Redesigning a minibinder against an AraC-family transcriptional regulator

The target is a transcriptional regulator of the AraC family from Caballeronia insecticola, and the chain used here may be one domain of it.

Target sequence: MASFTTFTQRPSINDMRLSIFALDGVFDTGLTALLDTFATANELAALQGFDAAPVEVNLVGVRRRVRTALGFSAMVEPLSAVRQPDWVVVPARHAN

Starting binder, a minibinder of 90 residues: MAEKLLKKLNKFQKVIIAAIIAIAALFAKTGGGHDHHHSFISKKELKKILKKYMDEDNKDAEFYFVENPETVGFYLIPLNPKFAKKAKKS

Backbone model:
Amino acid sequence: MASFTTFTQRPSINDMRLSIFALDGVFDTGLTALLDTFATANELAALQGFDAAPVEVNLVGVRRRVRTALGFSAMVEPLSAVRQPDWVVVPARHAN
Amino acid sequence: MAEKLLKKLNKFQKVIIAAIIAIAALFAKTGGGHDHHHSFISKKELKKILKKYMDEDNKDAEFYFVENPETVGFYLIPLNPKFAKKAKKS
Repeated sequence: MASFTTFTQRPSINDMRLSIFALDGVFDTGLTALLDTFATANELAALQGFDAAPVEVNLVGVRRRVRTALGFSAMVEPLSAVRQPDWVVVPARHAN
Repeated sequence: MAEKLLKKLNKFQKVIIAAIIAIAALFAKTGGGHDHHHSFISKKELKKILKKYMDEDNKDAEFYFVENPETVGFYLIPLNPKFAKKAKKS
């Protein structure tokens, strides 16, 4: 279980699945705000005694890496490795 | 149409969607979305990339922006065909 290949090992859950589709040049603030907001919402739901995690969030992209507008690189899951989401969010990116 | 889809979601799912919309509003303010050279992939190109998730039931899935796409700074796409079919019925 110490492997980094968690995208194929994530169990199926009954709640909503959300994929954040990051394109090269994605604004860092937009990407991290989405990630932080849902991580925080899931944590608060657990603290309030909700029975299940409210949202499964996957960071996905065209390739296995995405470069952000500020120049960070992040590993992302390819679309083929992620079960079909209920929702896809595509944040804005820098056109340069 | 989006309102009818939201009526089919349970209360917890509605909170999550509302959070997504609230985040989009913040991006529009901080990113200067309509005033900057933001780039969005075209809906046509995005559908091509997401083609493996598209079928006859969600082929025409609505690409939501929160009311004003130029100000919110993201696409929101409902890919679950159960939601699309239920929204049509309702």

All structures, and all effects on binding, are computed with a model's interface score and not measured in the laboratory.

The first step makes four substitutions in the starting design: I20M in the second helix, H38V in the loop that follows it, and F74V and I77F in the second strand. The model does not place the starting design reliably on the target, so what the old side chains touch cannot be stated. Under I20M, H38V, F74V and I77F together, predicted affinity for the target goes down, and the starting design remains the best design so far. The variant is not placed reliably either, so no contacts are available to explain the result, and the four changes cannot be told apart.

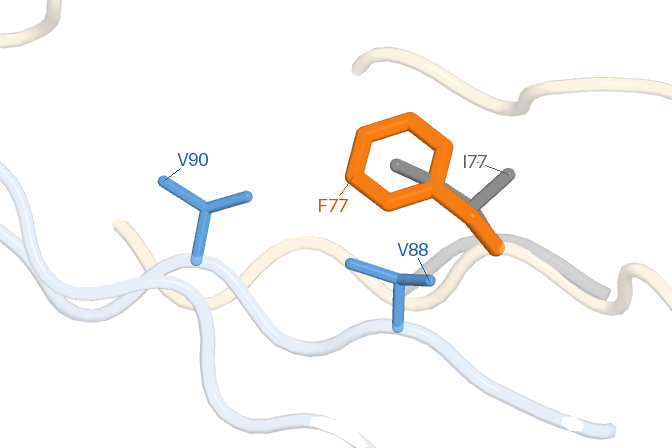
Close-up of I77F, with the old side chain in gray, the new one in orange and the target's Val88 and Val90 in blue. The close-ups each come from a single predicted structure, whose polar contacts are dashed; the discussion ignores those that don't recur across predictions.

The second step makes one substitution, F40L, in the loop between the second and third helices of the binder. Phe40 has no dependable contacts to report, because the starting design still lacks a settled placement. F40L appears inconsequential for predicted binding, and the starting design is kept. Leucine is smaller than phenylalanine and not aromatic, but it is still hydrophobic, which may be why the exchange matters so little.

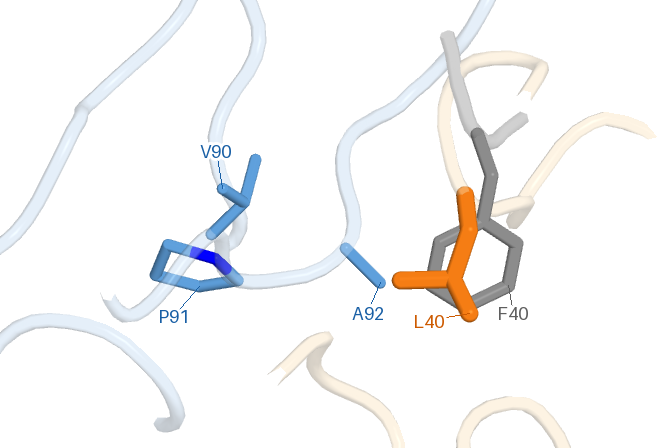
Close-up of F40L, with the target's Val90, Pro91 and Ala92 drawn.

The third step is also a single substitution, L46R, in the third helix. The contacts of Leu46 are likewise unresolved at this stage. The model predicts L46R to be destabilizing for binding, and the starting design stays in place as the best so far. No trustworthy contacts emerge for Arg46. The likely reason is general: arginine carries a positive charge that is costly to bury, so it is a poor substitute for leucine wherever the surroundings are hydrophobic.

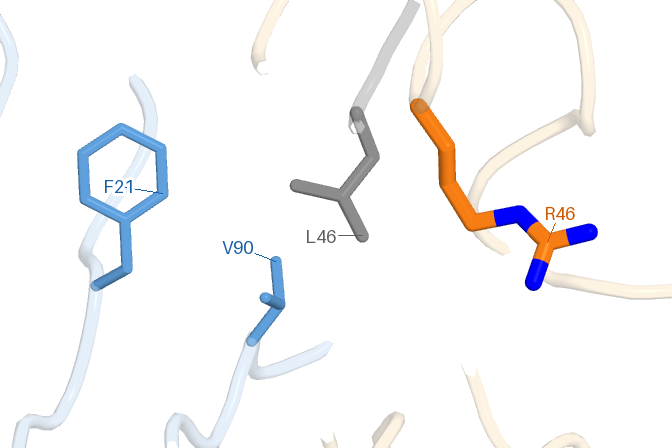
Close-up of L46R, with the target's Phe21 and Val90 drawn.

The fourth step combines I23L and F27H in the second helix with F74I and Y75S in the second strand. None of the four original residues has a contact that can be relied on. Under this set of substitutions, predicted affinity for the target goes down, and the starting design is retained. The variant gives no usable interface, so the loss cannot be assigned to any one change. Two of the four, F27H and Y75S, replace an aromatic side chain with a more polar one, which may contribute if those positions face hydrophobic surface.

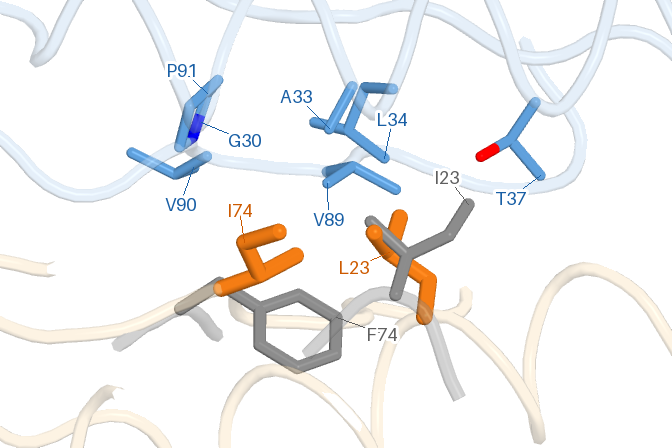
Close-up of I23L and F74I, with the target's Gly30, Ala33, Leu34, Thr37, Val89, Val90 and Pro91 drawn.

The fifth step returns to position 77 in the second strand, this time alone, with I77P. The contacts of Ile77 remain undefined. I77P appears detrimental to predicted binding, and the starting design is still the best so far. Proline has no backbone N–H to offer for hydrogen bonding, so it probably suits a strand poorly, although the modelled contacts are too uncertain to confirm this.

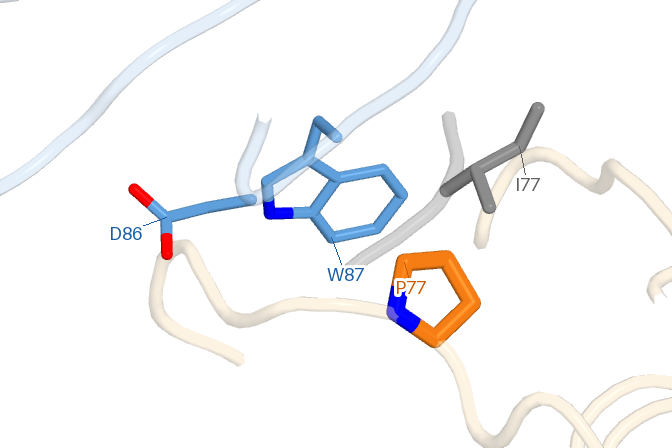
Close-up of I77P, with the old binder laid onto the new pose and the target's Asp86 and Trp87 drawn.

The sixth step makes three substitutions in the second helix, F12H, I17L and I23R, and one in the second strand, L76R. Again, nothing firm can be said about what the original side chains touch. The combination is predicted to be destabilizing for binding, and the starting design is carried forward unchanged. The new side chains have no reliable contacts. Two hydrophobic residues become charged arginines, and this loss of hydrophobic character is a plausible cause, but the step does not isolate it.

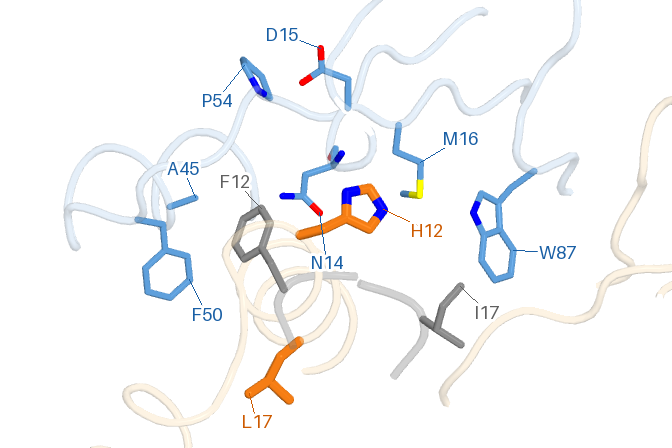
Close-up of F12H and I17L, with the target's Asn14, Asp15, Met16, Ala45, Phe50, Pro54 and Trp87 drawn.

The seventh step makes four substitutions spread along the binder: Q13D in the second helix, M54Y in the loop after the third helix, I77V in the second strand and F83Y in the fourth helix. The original residues come from a design without a settled placement, so their contacts are unknown. Under these four substitutions, predicted affinity for the target goes up, and the variant becomes the best design so far. It also has a confident predicted placement, so contacts can now be described. Tyr54 packs against the target's Gln84 and Pro85, and Tyr83 against Asp86 and Trp87. Val77 forms a backbone-to-backbone hydrogen bond with Val88, while Asp13 makes only a marginal contact with Met16. The two tyrosines probably suit this mixed surface because they combine an aromatic ring with a polar hydroxyl, but the gain belongs to the set as a whole.

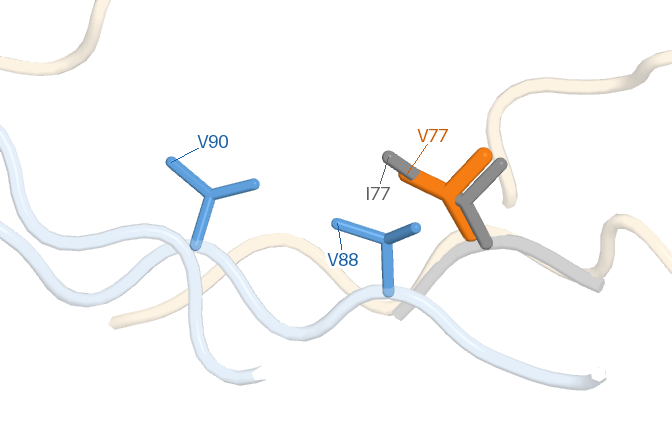
Close-up of I77V, with the target's Val88 and Val90 drawn.

The eighth step makes the single substitution N80K, in the loop after the second strand. In the best design so far, the binder's Asn80 is closely engaged with the target's Asp86: it packs against it, hydrogen bonds to it, and shares a backbone-to-backbone hydrogen bond with it. N80K appears detrimental to predicted binding, and the design with Asn80 is kept. The model loses its confident placement, so no contacts can be listed for Lys80. A likely reason is that lysine cannot reproduce the hydrogen bonding of the asparagine amide, even though its positive charge might be expected to suit an aspartate.

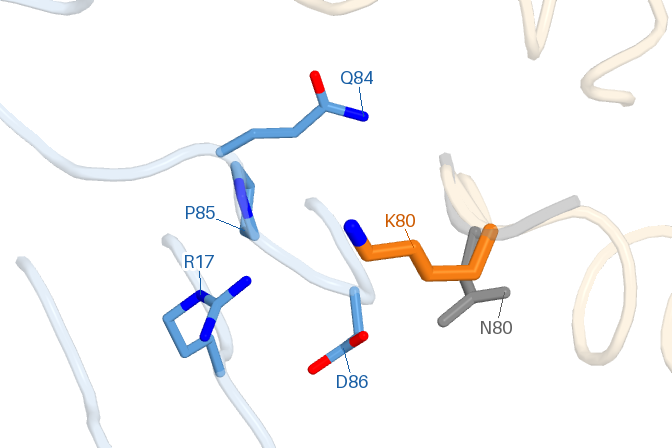
Close-up of N80K, with the target's Arg17, Gln84, Pro85 and Asp86 drawn.

The ninth step combines I16L and I23A in the second helix, I49Y in the third helix and F74Y in the second strand. Before the change, Ile16 packs against the target's Phe38 and Val55, Ile23 against Ala33 and Thr37, Ile49 against Phe21, and Phe74 against Val89. The combination is predicted to be stabilizing for binding, and it becomes the best design so far. Leu16 now reaches Met16, Phe38 and Trp87. Ala23 packs against Ala33 and Leu34, and Tyr49 keeps Phe21 while adding Val62. Tyr74 packs against Gly30, Leu34, Val89 and Pro91, and its side chain hydrogen bonds to the backbone of Gly30. Nearby, the binder's Tyr53 gains hydrogen bonds to Leu79 and Gln84, while Tyr54 loses its packing on Gln84 and Pro85. The broader contacts at positions 16, 49 and 74 may account for the improvement, but the step does not show which matters most.

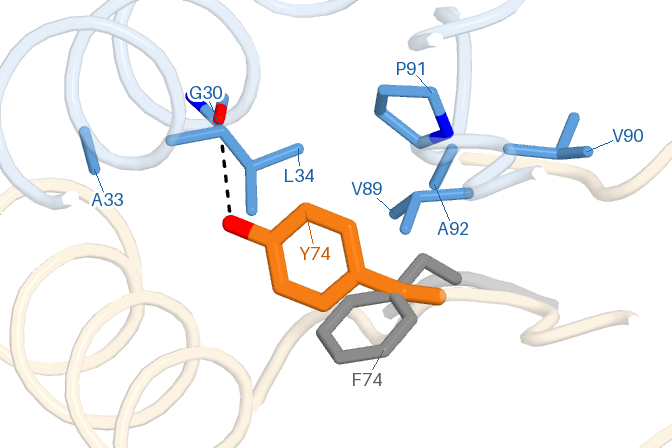
Close-up of F74Y, with the target's Gly30, Ala33, Leu34, Val89, Val90, Pro91 and Ala92 drawn.

The tenth step tests position 49 by itself with Y49W. Tyr49, in the third helix, packs against the target's Phe21 and Val62. Under Y49W, predicted affinity for the target goes down, and Tyr49 is retained. Trp49 keeps both contacts and adds Leu79, so the loss does not come from missing contacts at this position. The binder's Tyr53, however, no longer hydrogen bonds to the backbone of Leu79 or to Gln84, although Tyr54 packs against Gln84 and Pro85 again. The bulkier tryptophan may disturb its neighbours enough to cost these hydrogen bonds.

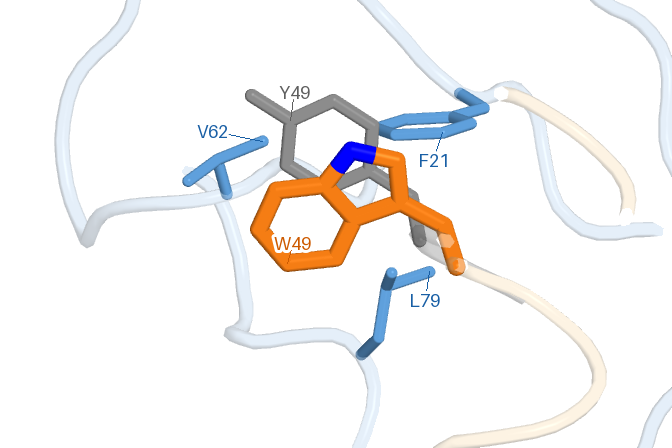
Close-up of Y49W, with the target's Phe21, Val62 and Leu79 drawn.

The eleventh step makes four substitutions: L16V in the second helix, F40L and N58Y in loops, and Y75V in the second strand. Leu16 packs against the target's Met16, Phe38 and Trp87, and Phe40 against Ala92. Asn58 has only a slight contact with Gln84. Tyr75 packs against Val90 and pairs with it through a backbone-to-backbone hydrogen bond. This combination appears detrimental to predicted binding, and the best design so far does not change. Val16 keeps Met16 but loses Phe38 and Trp87, whereas Leu40 and Val75 preserve the contacts of the residues they replace. Tyr58 finds no stable partner on the target. The shorter reach of valine at position 16 is the clearest candidate for the loss, though the other changes may share in it.

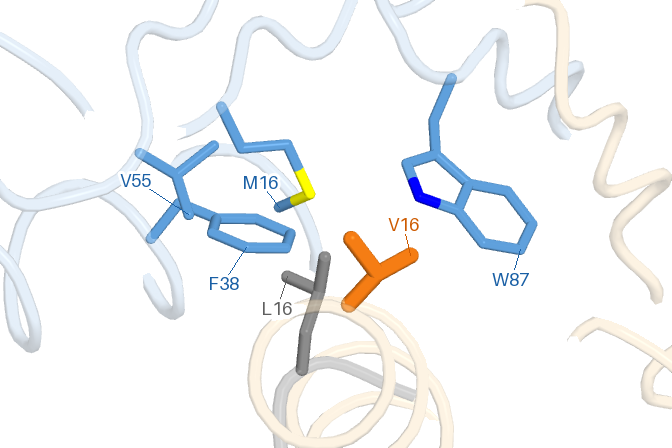
Close-up of L16V, with the target's Met16, Phe38, Val55 and Trp87 drawn.

The twelfth step combines L16N in the second helix, Y53K in the third helix, and Y75W and L76A in the second strand. Leu16 and Tyr75 have the contacts just described. Tyr53 packs against the target's Leu79, Gln84 and Pro85, its side chain hydrogen bonds to the backbone of Leu79, and its own backbone hydrogen bonds to Gln84. Leu76 packs against Trp87. The set is predicted to be destabilizing for binding, and the earlier design is kept. The variant has no dependable placement, so its new contacts are unknown. Replacing Leu16 with polar asparagine and trimming Leu76 to alanine both reduce hydrophobic surface, a probable but unproven source of the loss.

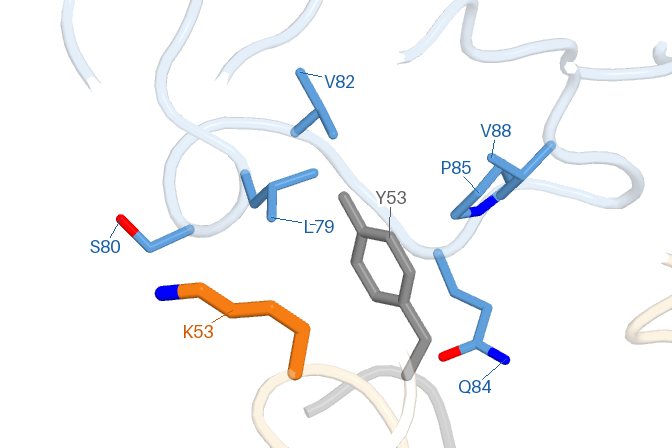
Close-up of Y53K, with the variant laid onto the earlier design's pose and the target's Leu79, Ser80, Val82, Gln84, Pro85 and Val88 drawn.

The thirteenth step makes the single substitution Y75L in the second strand. Tyr75 packs against the target's Val90 and forms a backbone-to-backbone hydrogen bond with it. Under Y75L, predicted affinity for the target goes up, and the variant becomes the best design so far. Leu75 makes exactly the same two contacts, so nothing at the position itself explains the gain. Elsewhere, the binder's His36 now packs against His94, Val77 against Val88, and Tyr83 hydrogen bonds to Trp87. Leucine's purely aliphatic side chain may simply be a better match for valine.

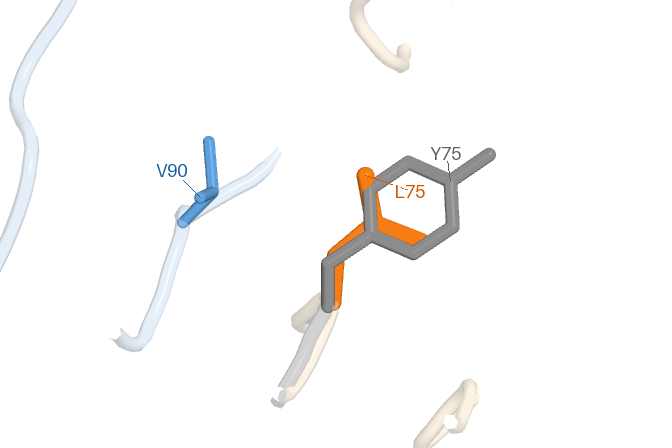
Close-up of Y75L, with the target's Val90 drawn.

The fourteenth step makes four substitutions between hydrophobic residues: L5M in the first helix, L16V in the second, and F40M and I41M in the loop that follows. Leu5 packs against the target's Trp87, and Leu16 against Met16, Phe38, Val55 and Trp87. Phe40 packs against Ala92 and Ile41 against Leu23. Together these substitutions appear strongly detrimental to predicted binding, and the design with Leu75 remains the best so far. The confident placement disappears, leaving no contacts to compare. The new side chains are all still hydrophobic, so the size of the loss suggests that shape matters here as well as polarity, but no single change can be blamed.

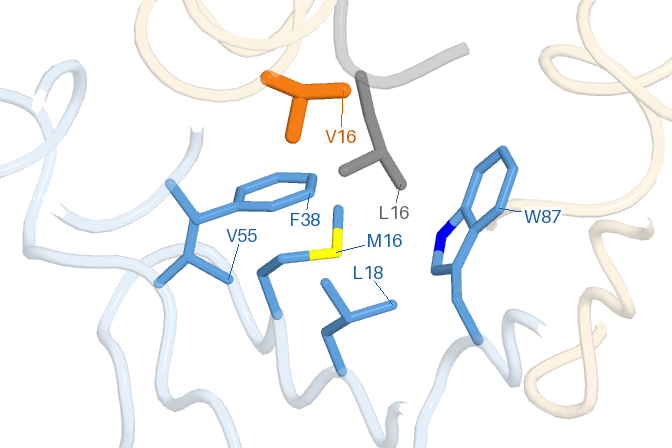
Close-up of L16V, with the target's Met16, Leu18, Phe38, Val55 and Trp87 drawn.

The fifteenth step combines L26I in the second helix, K52M in the third helix, L75A in the second strand and N80S in the loop after it. Leu26 lightly touches the target's Ala33, and Lys52 lightly touches Leu79 and Ser80. Leu75 packs against Val90 and pairs with its backbone, and Asn80 holds Asp86 through packing and hydrogen bonds. The combination is predicted to be strongly destabilizing for binding, and it is not carried forward. No reliable interface remains. L75A and N80S both shorten side chains that make clear contacts, which may explain much of the loss, although the four effects cannot be separated.

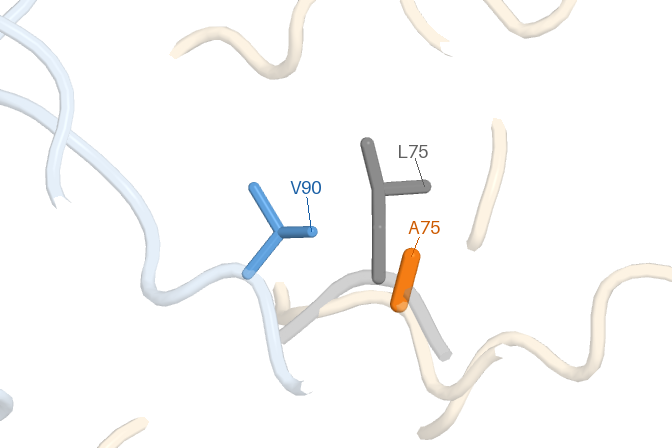
Close-up of L75A, with the target's Val90 drawn.

The sixteenth step tries N80K again, now in the improved design. Asn80 still packs against the target's Asp86, hydrogen bonds to it and shares a backbone-to-backbone hydrogen bond with it. Under N80K, predicted affinity for the target goes down, and Asn80 is kept. This time the variant has a confident placement. Lys80 packs against Asp86 and forms a salt bridge with it, but it also lies close to the target's Arg17, which carries the same charge. The hydrogen bonds of Asn80 are gone, as is the one between the binder's Tyr83 and Trp87. The salt bridge probably does not repay those losses and the repulsion from Arg17.

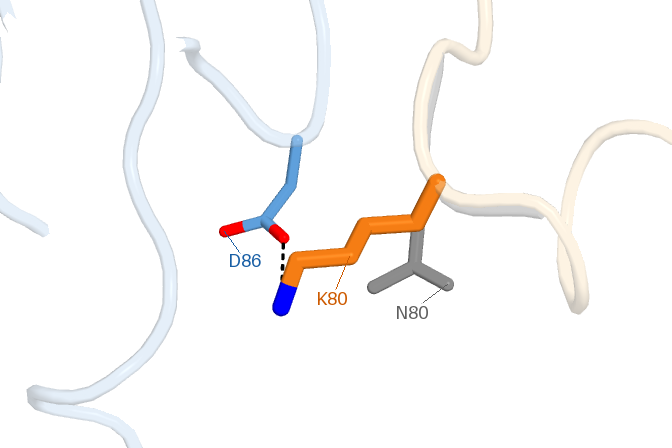
Close-up of N80K, with the target's Asp86 drawn.

The seventeenth step makes the single substitution Y74F in the second strand, which removes only a hydroxyl group. Tyr74 packs against the target's Gly30, Leu34, Val89 and Pro91, and its side chain hydrogen bonds to the backbone of Gly30. Y74F appears strongly detrimental to predicted binding, and Tyr74 stays. Phe74 packs against the same four residues, but the hydrogen bond to Gly30 is lost. That is the likeliest reason for the large drop, although some contacts elsewhere change too, including the loss of the hydrogen bond between Tyr83 and Trp87.

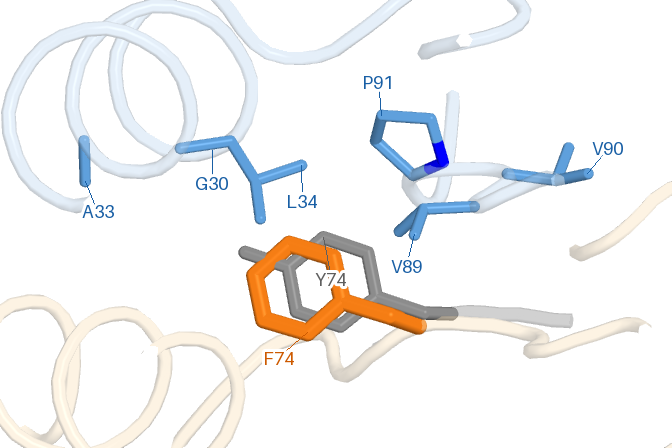
Close-up of Y74F, with the target's Gly30, Ala33, Leu34, Val89, Val90 and Pro91 drawn.

The eighteenth step makes the single substitution S39E, in the loop after the second helix. Ser39 contacts the target only through a backbone-to-backbone hydrogen bond with Arg93. S39E is predicted to be stabilizing for binding, and it becomes the best design so far. Glu39 keeps the backbone hydrogen bond, packs against Arg93 and Ala95, and forms a salt bridge with Arg93. The pairing of opposite charges is the probable reason for the gain. The binder's His37 and His38 also pick up contacts with Ala95 and Phe27, while His36 loses His94 and Leu76 loses Val89.

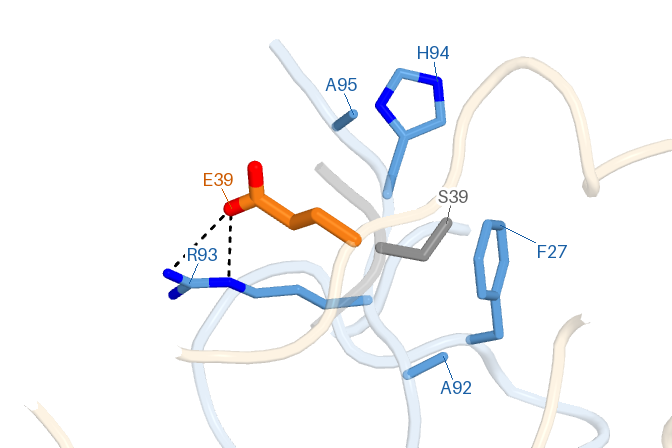
Close-up of S39E, with the target's Phe27, Ala92, Arg93, His94 and Ala95 drawn.

The design from this last step is the best overall, and its predicted binding is far better than that of the starting design. It carries Q13D, I16L, I23A, S39E, I49Y, M54Y, F74Y, Y75L, I77V and F83Y.

Final design: MAEKLLKKLNKFDKVLIAAIIAAAALFAKTGGGHDHHHEFISKKELKKYLKKYYDEDNKDAEFYFVENPETVGYLLVPLNPKYAKKAKKS

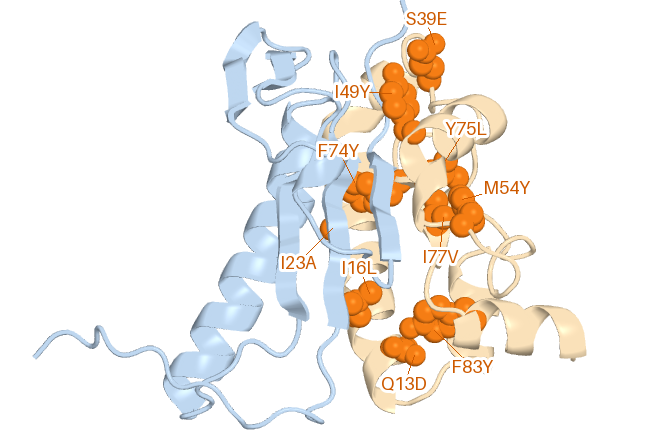
The whole final complex, with the target in pale blue, the binder in pale orange and the side chains that differ from the start shown as orange spheres.

Taken together, the predictions favor a binder that lays a strand along the target's own strand from Trp87 to Pro91 and covers the neighbouring hydrophobic surface with its helices. In the final model, the backbone of Gly73, Leu75, Val77 and Leu79 pairs with Ala92, Val90, Val88 and Asp86. Position 75 favors leucine over tyrosine. Position 77 carries valine in the best design, and proline is best avoided there. Position 74 needs tyrosine, whose ring packs well and whose hydroxyl appears to matter a great deal.

On the helices, position 16 favors leucine, which reaches Met16, Phe38, Val55 and Trp87; valine and asparagine appear only in combinations that fare worse. Position 46 should stay hydrophobic, since arginine is predicted to weaken binding. Position 49 favors tyrosine over the larger tryptophan. Tyr53 is worth preserving for its hydrogen bonds, though its replacement is tested only alongside other changes. Phe40 seems to tolerate leucine, at least in the starting design.

Charge has to be matched to its exact surroundings. Glutamate at position 39 suits Arg93, whereas lysine at position 80 is unfavorable in both designs tested, despite the nearby Asp86; asparagine is the better choice there. The predictions therefore favor aliphatic side chains against the valines, tyrosines where a hydroxyl can find a partner, and an acidic residue beside Arg93. They advise against placing charge on the hydrophobic surface or giving up hydrogen bonds that are already in place.